The target is a thioredoxin family protein from a Chloroflexota bacterium.

Target sequence: MRVELLWSAGCPHAREARALVDEVARALRLSPRVAEIAVEDEAAGRRLCFPGSPTIRVDGVDVEPGWEPCSDCTPRCRVYSTPAGLSGLPERGWVERALRSAAP

Starting nanobody binder, numbered sequentially along its chain: QVQLVESGGGLVQAGGSLRLSCAASGSISKFNAMGWYRQAPGKQRELVATIDMYGIIDYADSVKGRFTISRDNAKNTVYLQMNSLKPEDTAVYYCRHVQQRGGDYHYYWGQGTQVTVSS

This is the structural model for those sequences.
């Protein structure tokens, strides 16, 4: 399985998002291929349909439940609406479900 | 449900080329990824190449420089151009489609197409 971490230098949480992926993968005894992709300008944001930093995709699909394409896919800081409130990171459970679904 | 139809497999001499196609139909979400996996007898299914809707591509190291994946989003079709084929490329090649629907990840597999590379 492949994990993509899309991030922008002006936004926090990229390291925390990577740590979340690594922690969940370790707990599940999985070894995903992780690609870290810097999104540096508006053109890159539009090409990648980038909803903001950080974004986690498993096998090319966003981990946020019910995620739909951004209408304004420019480099910016992403805010997730979680059961516990607004967060700069996706829920651990979303990452876990995605990795479990990708596992053989 | 998503249905996948593969084509283009067959028998080819080492050094030859084949082009695989996989057309997806049914309830296809706008955001999906497609790819090719292969399984030789007695081995685990392994990644060959993947491509998402944004053109992000991943290749297995064993096929880099020889295989090219592409997709036609309007036709929901993915292609694998296989050049410089080697006997170790002999396997059943499976198309895979992954999408999120209803908050869940859904993985679909084709029936497979045989590729045989003779020495």
């Amino acid at each position: 399985m492949r994990v993509e971490l899309l991030w922008s230098a002006g936004c926090p949480h990229a390291r925390e998002a990577r740590a979340l992926v690594d922690e969940v993968a370790r707990a599940l005894r999985l070894s995903p291929r992780v690609a870290e992709i810097a999104v540096e300008d508006e053109a890159a944001g539009r090409r990648l349909c980038f909803p903001g930093s950080p974004t986690i995709r498993v096998d090319g699909v966003d981990v946020e439940p019910g995620w739909e394409p951004c209408s304004d896919c420019t480099p910016r800081c992403r805010v997730y609406s979680t059961p516990a409130g607004l967060s700069g990171l996706p829920e651990r459970g979303w990452v876990e479900r995605a990795l479990r679904s990708a596992a053989p | 449900q998503v249905q996948l139809v593969e084509s283009g497999g067959g028998l080819v001499q080492a050094g030859g080329s084949l082009r695989l196609s996989c057309a997806a139909s049914g309830s296809i979400s706008k955001f999906n990824a497609m790819g090719w996996y292969r399984q030789a007898p007695g081995k685990q299914r392994e990644l060959v190449a993947t491509i998402d809707m944004y053109g992000i591509i991943d290749y297995a190291d064993s096929v880099k420089g020889r295989f090219t994946i592409s997709r036609d989003n309007a036709k929901n079709t993915v292609y694998l151009q296989m050049n410089s084929l080697k006997p170790e490329d002999t396997a059943v090649y499976y198309c895979r489609h992954v999408q999120q629907r209803g908050g869940d990840y859904h993985y679909y597999w084709g029936q497979g197409t045989q590729v045989t590379v003779s020495s």

Every structure and every effect on binding here is a computed prediction, and none has been measured.

## Round 1: D58N and Y107M

Q: Would D58N with Y107M change how strongly the binder is predicted to bind?

A: Yes, it binds far more weakly in the prediction, and both are dropped. Asp58, in CDR2, forms salt bridges with target Arg2 and Arg33. Tyr107, in CDR3, hydrogen-bonds to target Asp59 and rests against Ser101 and Ala102. The substitutions remove a charge and a hydroxyl, but the variant cannot be placed reliably on the target, and either could be responsible.

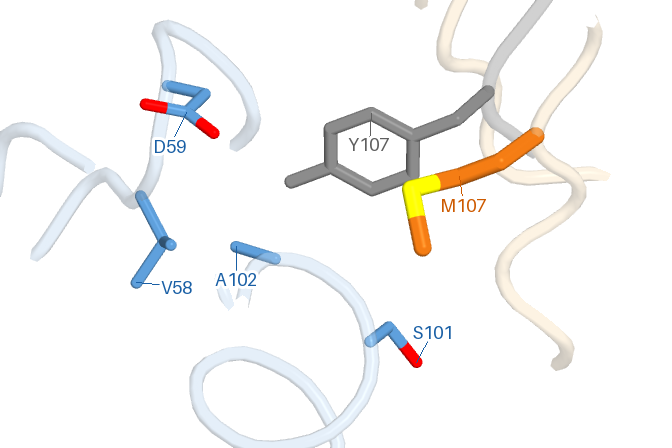
Y107M near target Asp59, Ser101 and Ala102, with the old side chain gray, the new one orange and target residues blue. In every panel, a dashed line is a polar contact in that particular model; the discussion ignores those that don't recur across predictions.

## Round 2: Y59W

Q: Should Y59W go forward into affinity maturation?

A: Yes, it is predicted to boost binding and joins the running best. Neither tyrosine nor tryptophan at this CDR2 position touches the target consistently. A salt bridge appears elsewhere, between binder Asp104 and target Arg97, but no direct contact explains the gain.

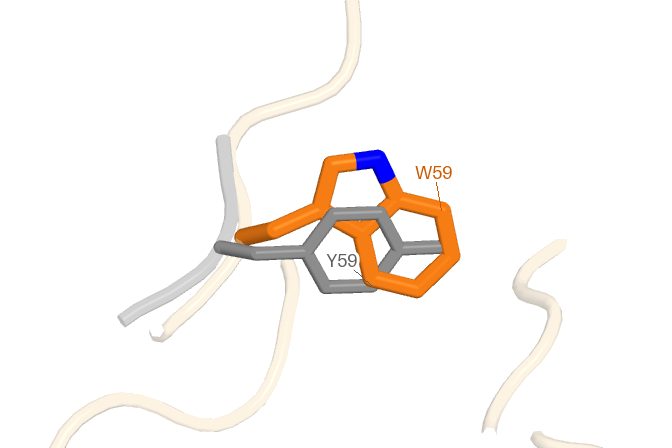
Y59W, with no target residue near enough to draw.

## Round 3: F31N and Y54W

Q: Is F31N with Y54W harmful or helpful to the complex?

A: Helpful, by prediction, and both are kept. In CDR1, Phe31 lies against target Gly60, Val61 and Trp67. Asn31 retains the last two and adds a hydrogen bond to the Asp62 backbone. In CDR2, Tyr54 contacts target Cys49, while the larger Trp54 also reaches Leu48, Arg57 and Trp67. Either the polar bond or the broader packing could account for the improvement.

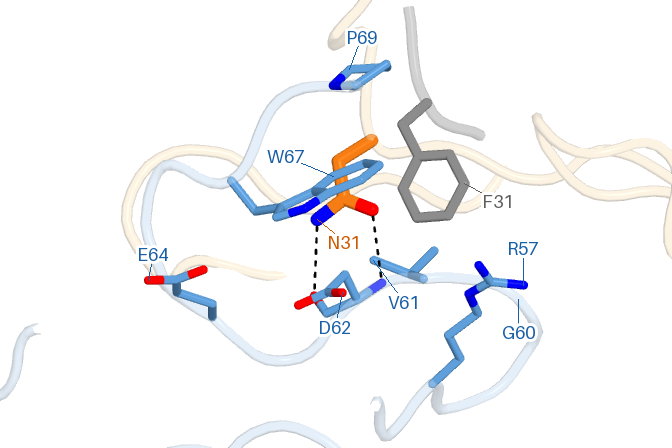
F31N beside target Gly60, Val61, Asp62 and Trp67.

## Round 4: I56L

Q: Is I56L tolerated without loss of affinity?

A: Yes, predicted affinity is about unchanged, and the running best retains Ile56. Both side chains touch target Glu4 and Leu48 from CDR2, and leucine also reaches Ile37. This patch seems to accept either hydrophobic shape.

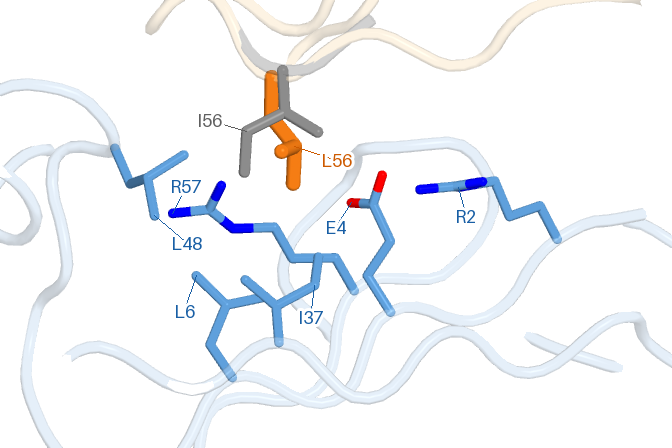
I56L among target Glu4, Ile37 and Leu48.

## Round 5: N31H and G103W

Q: Would N31H with G103W bind any differently from the running best?

A: Yes, much more weakly in the model, so neither is kept. His31 reproduces the contacts of Asn31. In CDR3, Trp103 preserves glycine's backbone bond to target Arg97 and adds packing against Pro65 and Arg97. However, binder Ala33 and Asp52 lose touch with target Gly60, and binder Lys30 with Pro69. Added bulk may shift the binder, though either substitution could be the cause.

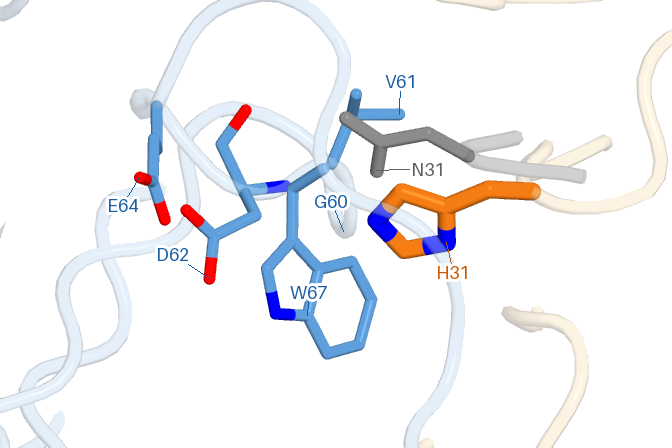
N31H beside target Val61, Asp62 and Trp67.

## Round 6: D52T and G102A

Q: Should D52T with G102A be taken into affinity maturation?

A: It is optional, since predicted binding hardly moves, and the pair is left out. Asp52, in CDR2, forms a salt bridge with target Arg57 but sits near the negative Glu4. Threonine gives up both the attraction and the repulsion, which may cancel, and still touches Gly60. Binder position 102, in CDR3, only grazes the target as glycine or alanine.

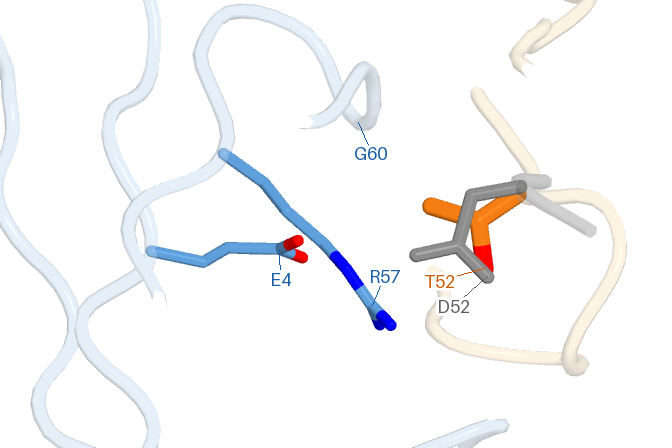
D52T near target Glu4, Arg57 and Gly60.

## Round 7: N31H and G103L

Q: Does N31H with G103L harm or help the complex?

A: It is predicted to harm it greatly, and both are discarded. His31 now touches only target Trp67, losing Val61 and the Asp62 backbone bond. Leu103 leans on target Pro65 and Arg97 but lacks glycine's backbone bond. The binder loop may need glycine's small size or flexibility, but Rounds 5 and 7 share N31H, so histidine could equally be at fault.

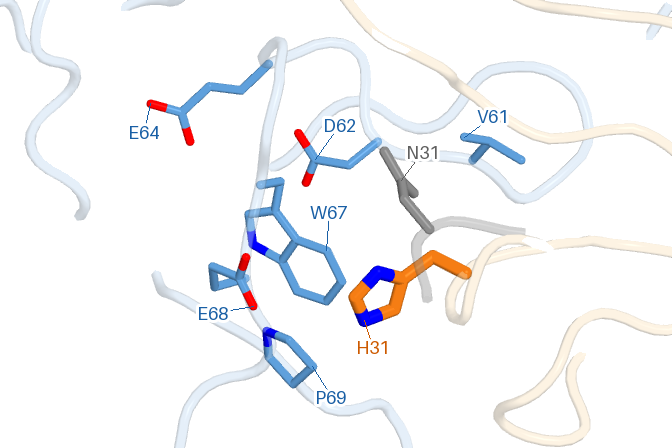
N31H near target Val61, Asp62, Trp67 and Pro69.

## Round 8: N31F and Q100K

Q: Can the binder take N31F with Q100K without losing affinity?

A: No, predicted affinity falls sharply, and neither is kept. Phe31 lies against target Glu68 and Pro69, away from Asn31's partners Val61, Asp62 and Trp67. In CDR3, Lys100 retains glutamine's bonds to the target backbone at Asp62 and Glu64 and adds one at Val63. Binder Val98 loses target Val61, and binder Ala33 loses Gly60. The fit along this target loop seems disturbed, by one substitution or both.

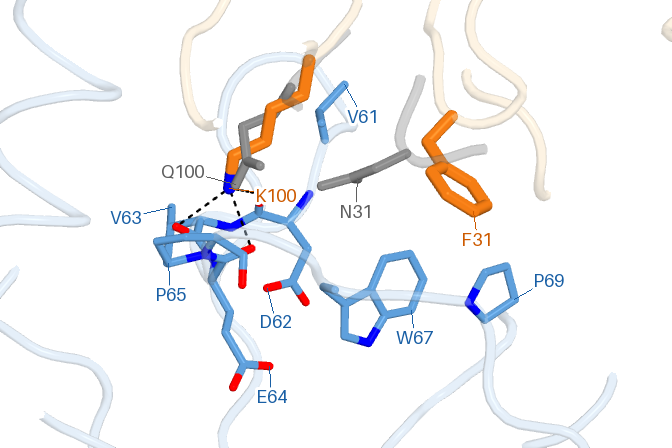
Q100K and N31F along the target loop, including Asp62, Glu64, Trp67 and Pro69.

## Round 9: W59Y

Q: Would W59Y alter the strength of binding?

A: No, the prediction is essentially the same, and Trp59 stays. Neither residue makes a lasting target contact. Since this reverses Round 2 at no clear cost, any benefit of tryptophan appears uncertain or dependent on the rest of the design.

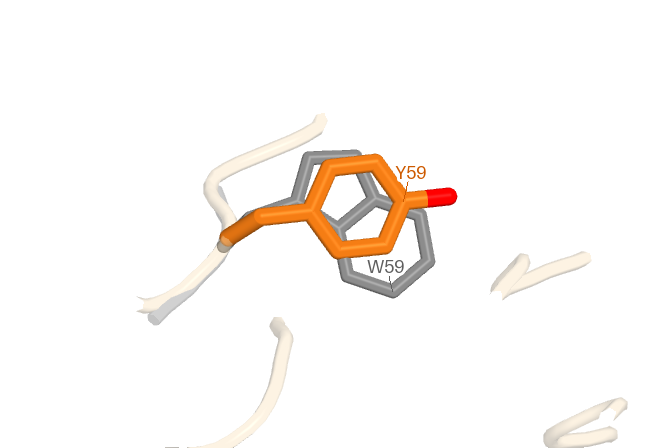
W59Y, with no target residue within drawing range.

## Round 10: W54S and I56L

Q: Do W54S and I56L belong in affinity maturation?

A: Yes, they are predicted to strengthen binding, and both enter the running best. Ser54 gives up tryptophan's packing against target Arg57 and Trp67, still touches Leu48 and Cys49, and hydrogen-bonds to Arg57. Leu56 again reaches target Ile37. I56L alone was neutral in Round 4, which points to serine, at least alongside leucine. A small polar group may suit the space beside Arg57 better than a large ring.

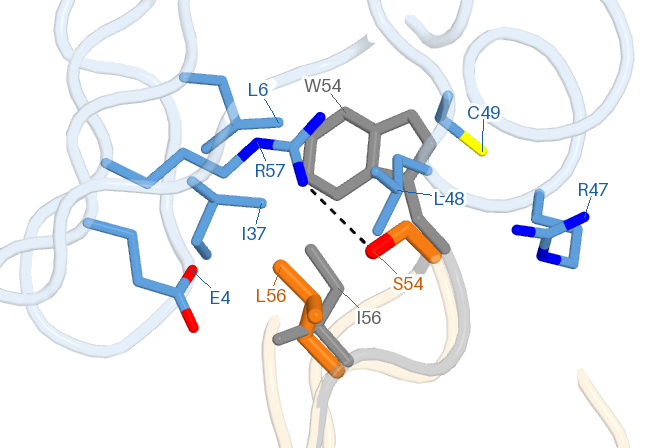
W54S and I56L near target Ile37, Leu48, Cys49 and Arg57.

## Round 11: Y107M

Q: Is Y107M by itself harmful or helpful?

A: Harmful, according to the model, and Tyr107 stays. Methionine loses the hydrogen bond to target Asp59 and the packing against Asp59 and Ala102, and merely brushes Ser101. A flexible, nonpolar chain seems a poor stand-in for a ring that rests on the target helix and offers a hydroxyl to the nearby acid.

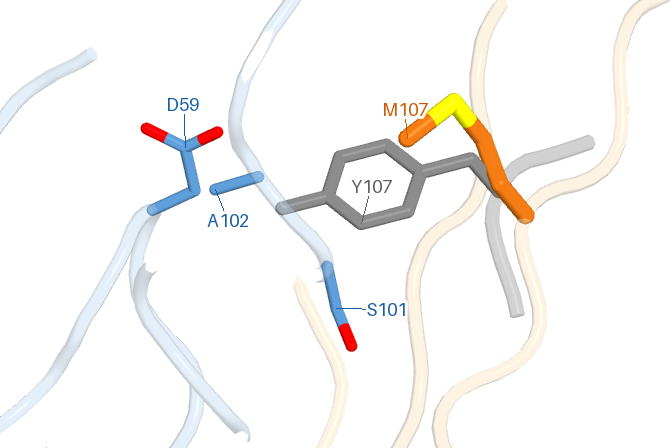
Y107M beside target Asp59, Ser101 and Ala102.

## Round 12: N31W

Q: Is N31W tolerated with no loss of affinity?

A: Yes, predicted affinity even improves, and it joins the running best. Trp31 trades asparagine's contacts with target Val61 and Asp62 for packing against Cys49 and Pro69, keeps Trp67, and hydrogen-bonds to the Gly60 backbone. The indole offers both a broad nonpolar face and an NH donor, which plausibly suits this site. Binder Lys30 gains a salt bridge with target Glu68, and binder Gly102 a backbone bond to Arg97, although binder Ser54 loses its bond to Arg57.

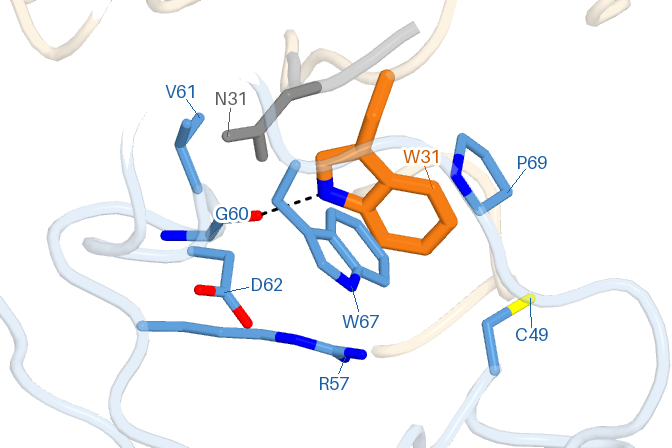
N31W among target Cys49, Gly60, Trp67 and Pro69.

## Round 13: Y107F

Q: Would Y107F bind differently from the running best?

A: Yes, it is expected to bind far more weakly and is dropped. Phenylalanine still rests on target Ser101 and Ala102 but loses all contact with Asp59. Binder Gly102 and Asp104 also let go of target Arg97. Since only a hydroxyl is removed, its bond to Asp59 probably helps hold CDR3 in place.

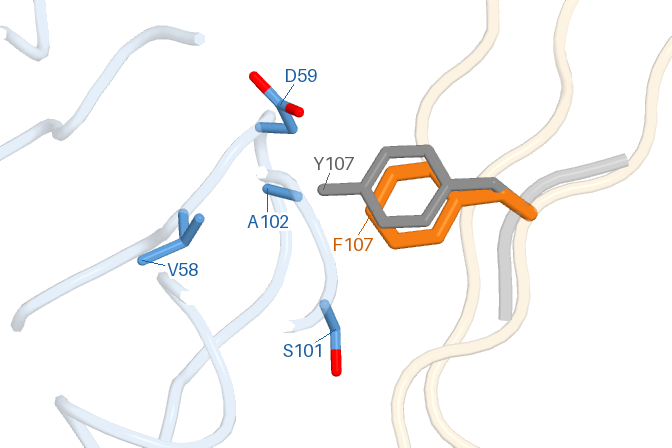
Y107F beside target Asp59, Ser101 and Ala102.

## Round 14: K30N and W31V

Q: Should K30N with W31V advance to affinity maturation?

A: No, the pair is predicted to undermine binding severely. Asn30 has no stable target contact, whereas lysine pairs with Glu68 and touches Pro69. Val31 still meets target Trp67 and Pro69 but loses Cys49 and the Gly60 backbone bond. CDR1 gives up charge and reach together, so their costs cannot be separated.

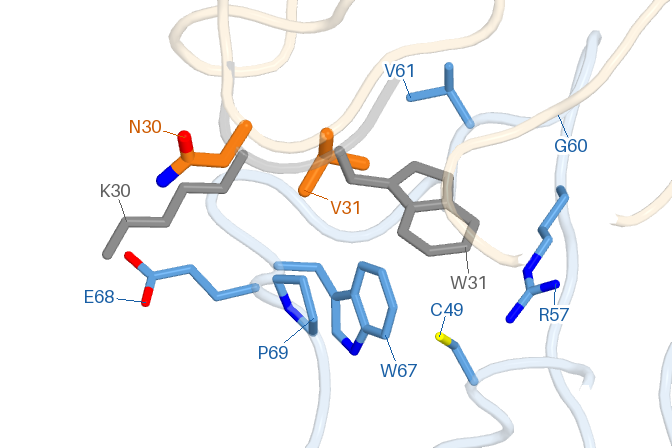
W31V and K30N near target Cys49, Trp67, Glu68 and Pro69.

## Round 15: D104T

Q: Is D104T a help or a harm to the complex?

A: Neither, as it is modelled as roughly neutral, and Asp104 stays. Threonine in this CDR3 position loses the salt bridge to target Arg97 and hardly touches it. Binder Gly102 loses its bond to Arg97 too. These links seem dispensable, perhaps because water competes well for the arginine.

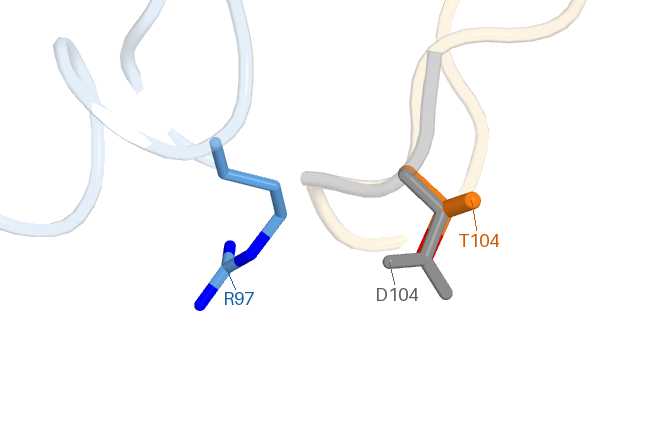
D104T next to target Arg97.

## Round 16: S54Y and Y105R

Q: Are S54Y and Y105R tolerated together without loss of affinity?

A: No, the predicted loss is large, and both are set aside. Tyr54 touches target Cys49 instead of Leu48. In CDR3, Arg105 keeps tyrosine's contacts with target Val58, Val61, Asp62, Ala98 and Ser101 and adds a bond to the Val58 backbone. Placing a charge among largely nonpolar residues may be costly, but so may restoring bulk at binder position 54.

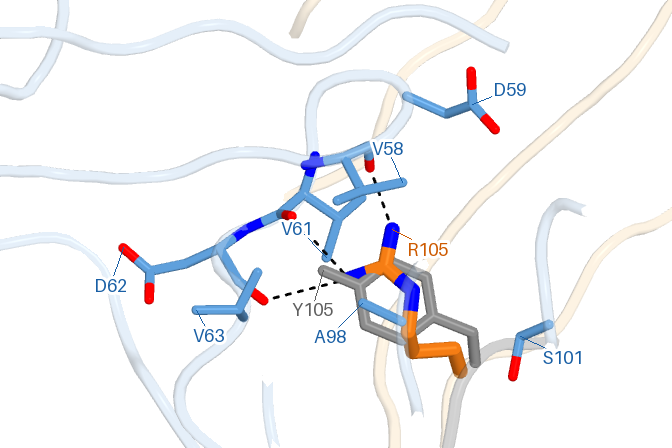
Y105R among target Val58, Val61, Ala98 and Ser101.

## Round 17: V98L and Y107N

Q: Would V98L with Y107N make any difference to binding?

A: Yes, computed binding is much weaker, and neither is kept. In CDR3, Leu98 retains valine's contact with target Val61 but loses Asp59. Asn107 bonds to the target's Ser101 backbone, giving up tyrosine's packing and its Asp59 bond. Binder Arg96 also stops packing against Asp59. A weakened hold on that residue fits Rounds 11 and 13, though V98L may contribute.

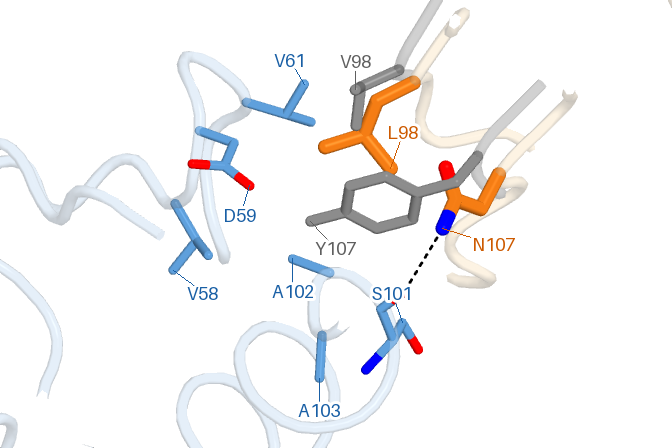
Y107N and V98L near target Asp59, Val61, Ser101 and Ala102.

## Round 18: W31Y and D52N

Q: Should W31Y with D52N be carried into affinity maturation?

A: No, predicted binding drops steeply, and the running best stands. Tyr31 keeps target Trp67 and Pro69 but loses Cys49 and the Gly60 backbone bond. Asn52 touches target Gly60, shedding both the Arg57 salt bridge and the repulsion from Glu4. Removing that charge appeared harmless in Round 6, which hints at the loss of tryptophan, but neither substitution is tested alone.

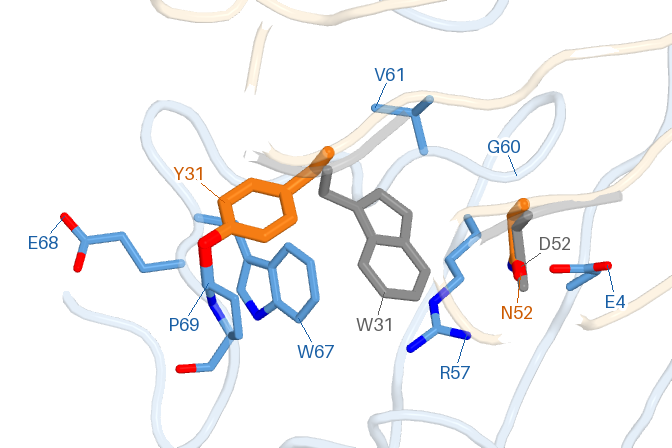
W31Y and D52N near target Arg57, Gly60, Trp67 and Pro69.

## What the target wants

The best design overall comes from Round 12. It differs from the start by F31W, Y54S, I56L and Y59W, and is predicted to bind far better, with a confidently modelled interface.

Final sequence: QVQLVESGGGLVQAGGSLRLSCAASGSISKWNAMGWYRQAPGKQRELVATIDMSGLIDWADSVKGRFTISRDNAKNTVYLQMNSLKPEDTAVYYCRHVQQRGGDYHYYWGQGTQVTVSS

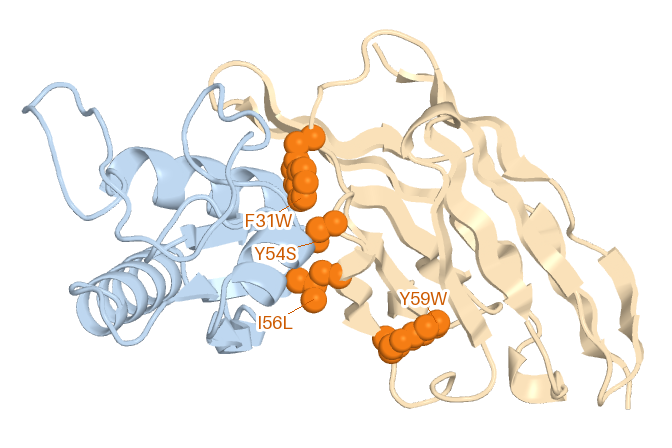
The final complex, with the target pale blue, the binder pale orange and side chains that differ from the start as orange spheres.

The predictions favor a binder that grips the target loop from Asp59 to Pro69. The clearest preferences are tyrosine at binder position 107, bonding to target Asp59 while resting on the helix, and tryptophan at 31, spanning target Cys49, Trp67 and Pro69 and bonding to Gly60. They also favor a small polar serine at binder position 54, with hydrophobic leucine at 56 against target Leu48.

Other binder residues support the modelled interface but are never changed alone. Lys30, Asp58 and Arg96 pair with opposite charges on the target, Val98 and Tyr105 cover its Val61, and Gln100 bonds to its loop backbone. Binder positions 52, 59, 102 and 104 appear more forgiving.

The predictions argue most directly against replacing Tyr107, even with phenylalanine. On evidence from paired substitutions only, they also discourage shrinking Trp31, putting histidine at 31 or bulk at 103, and adding positive charge at 100 or 105.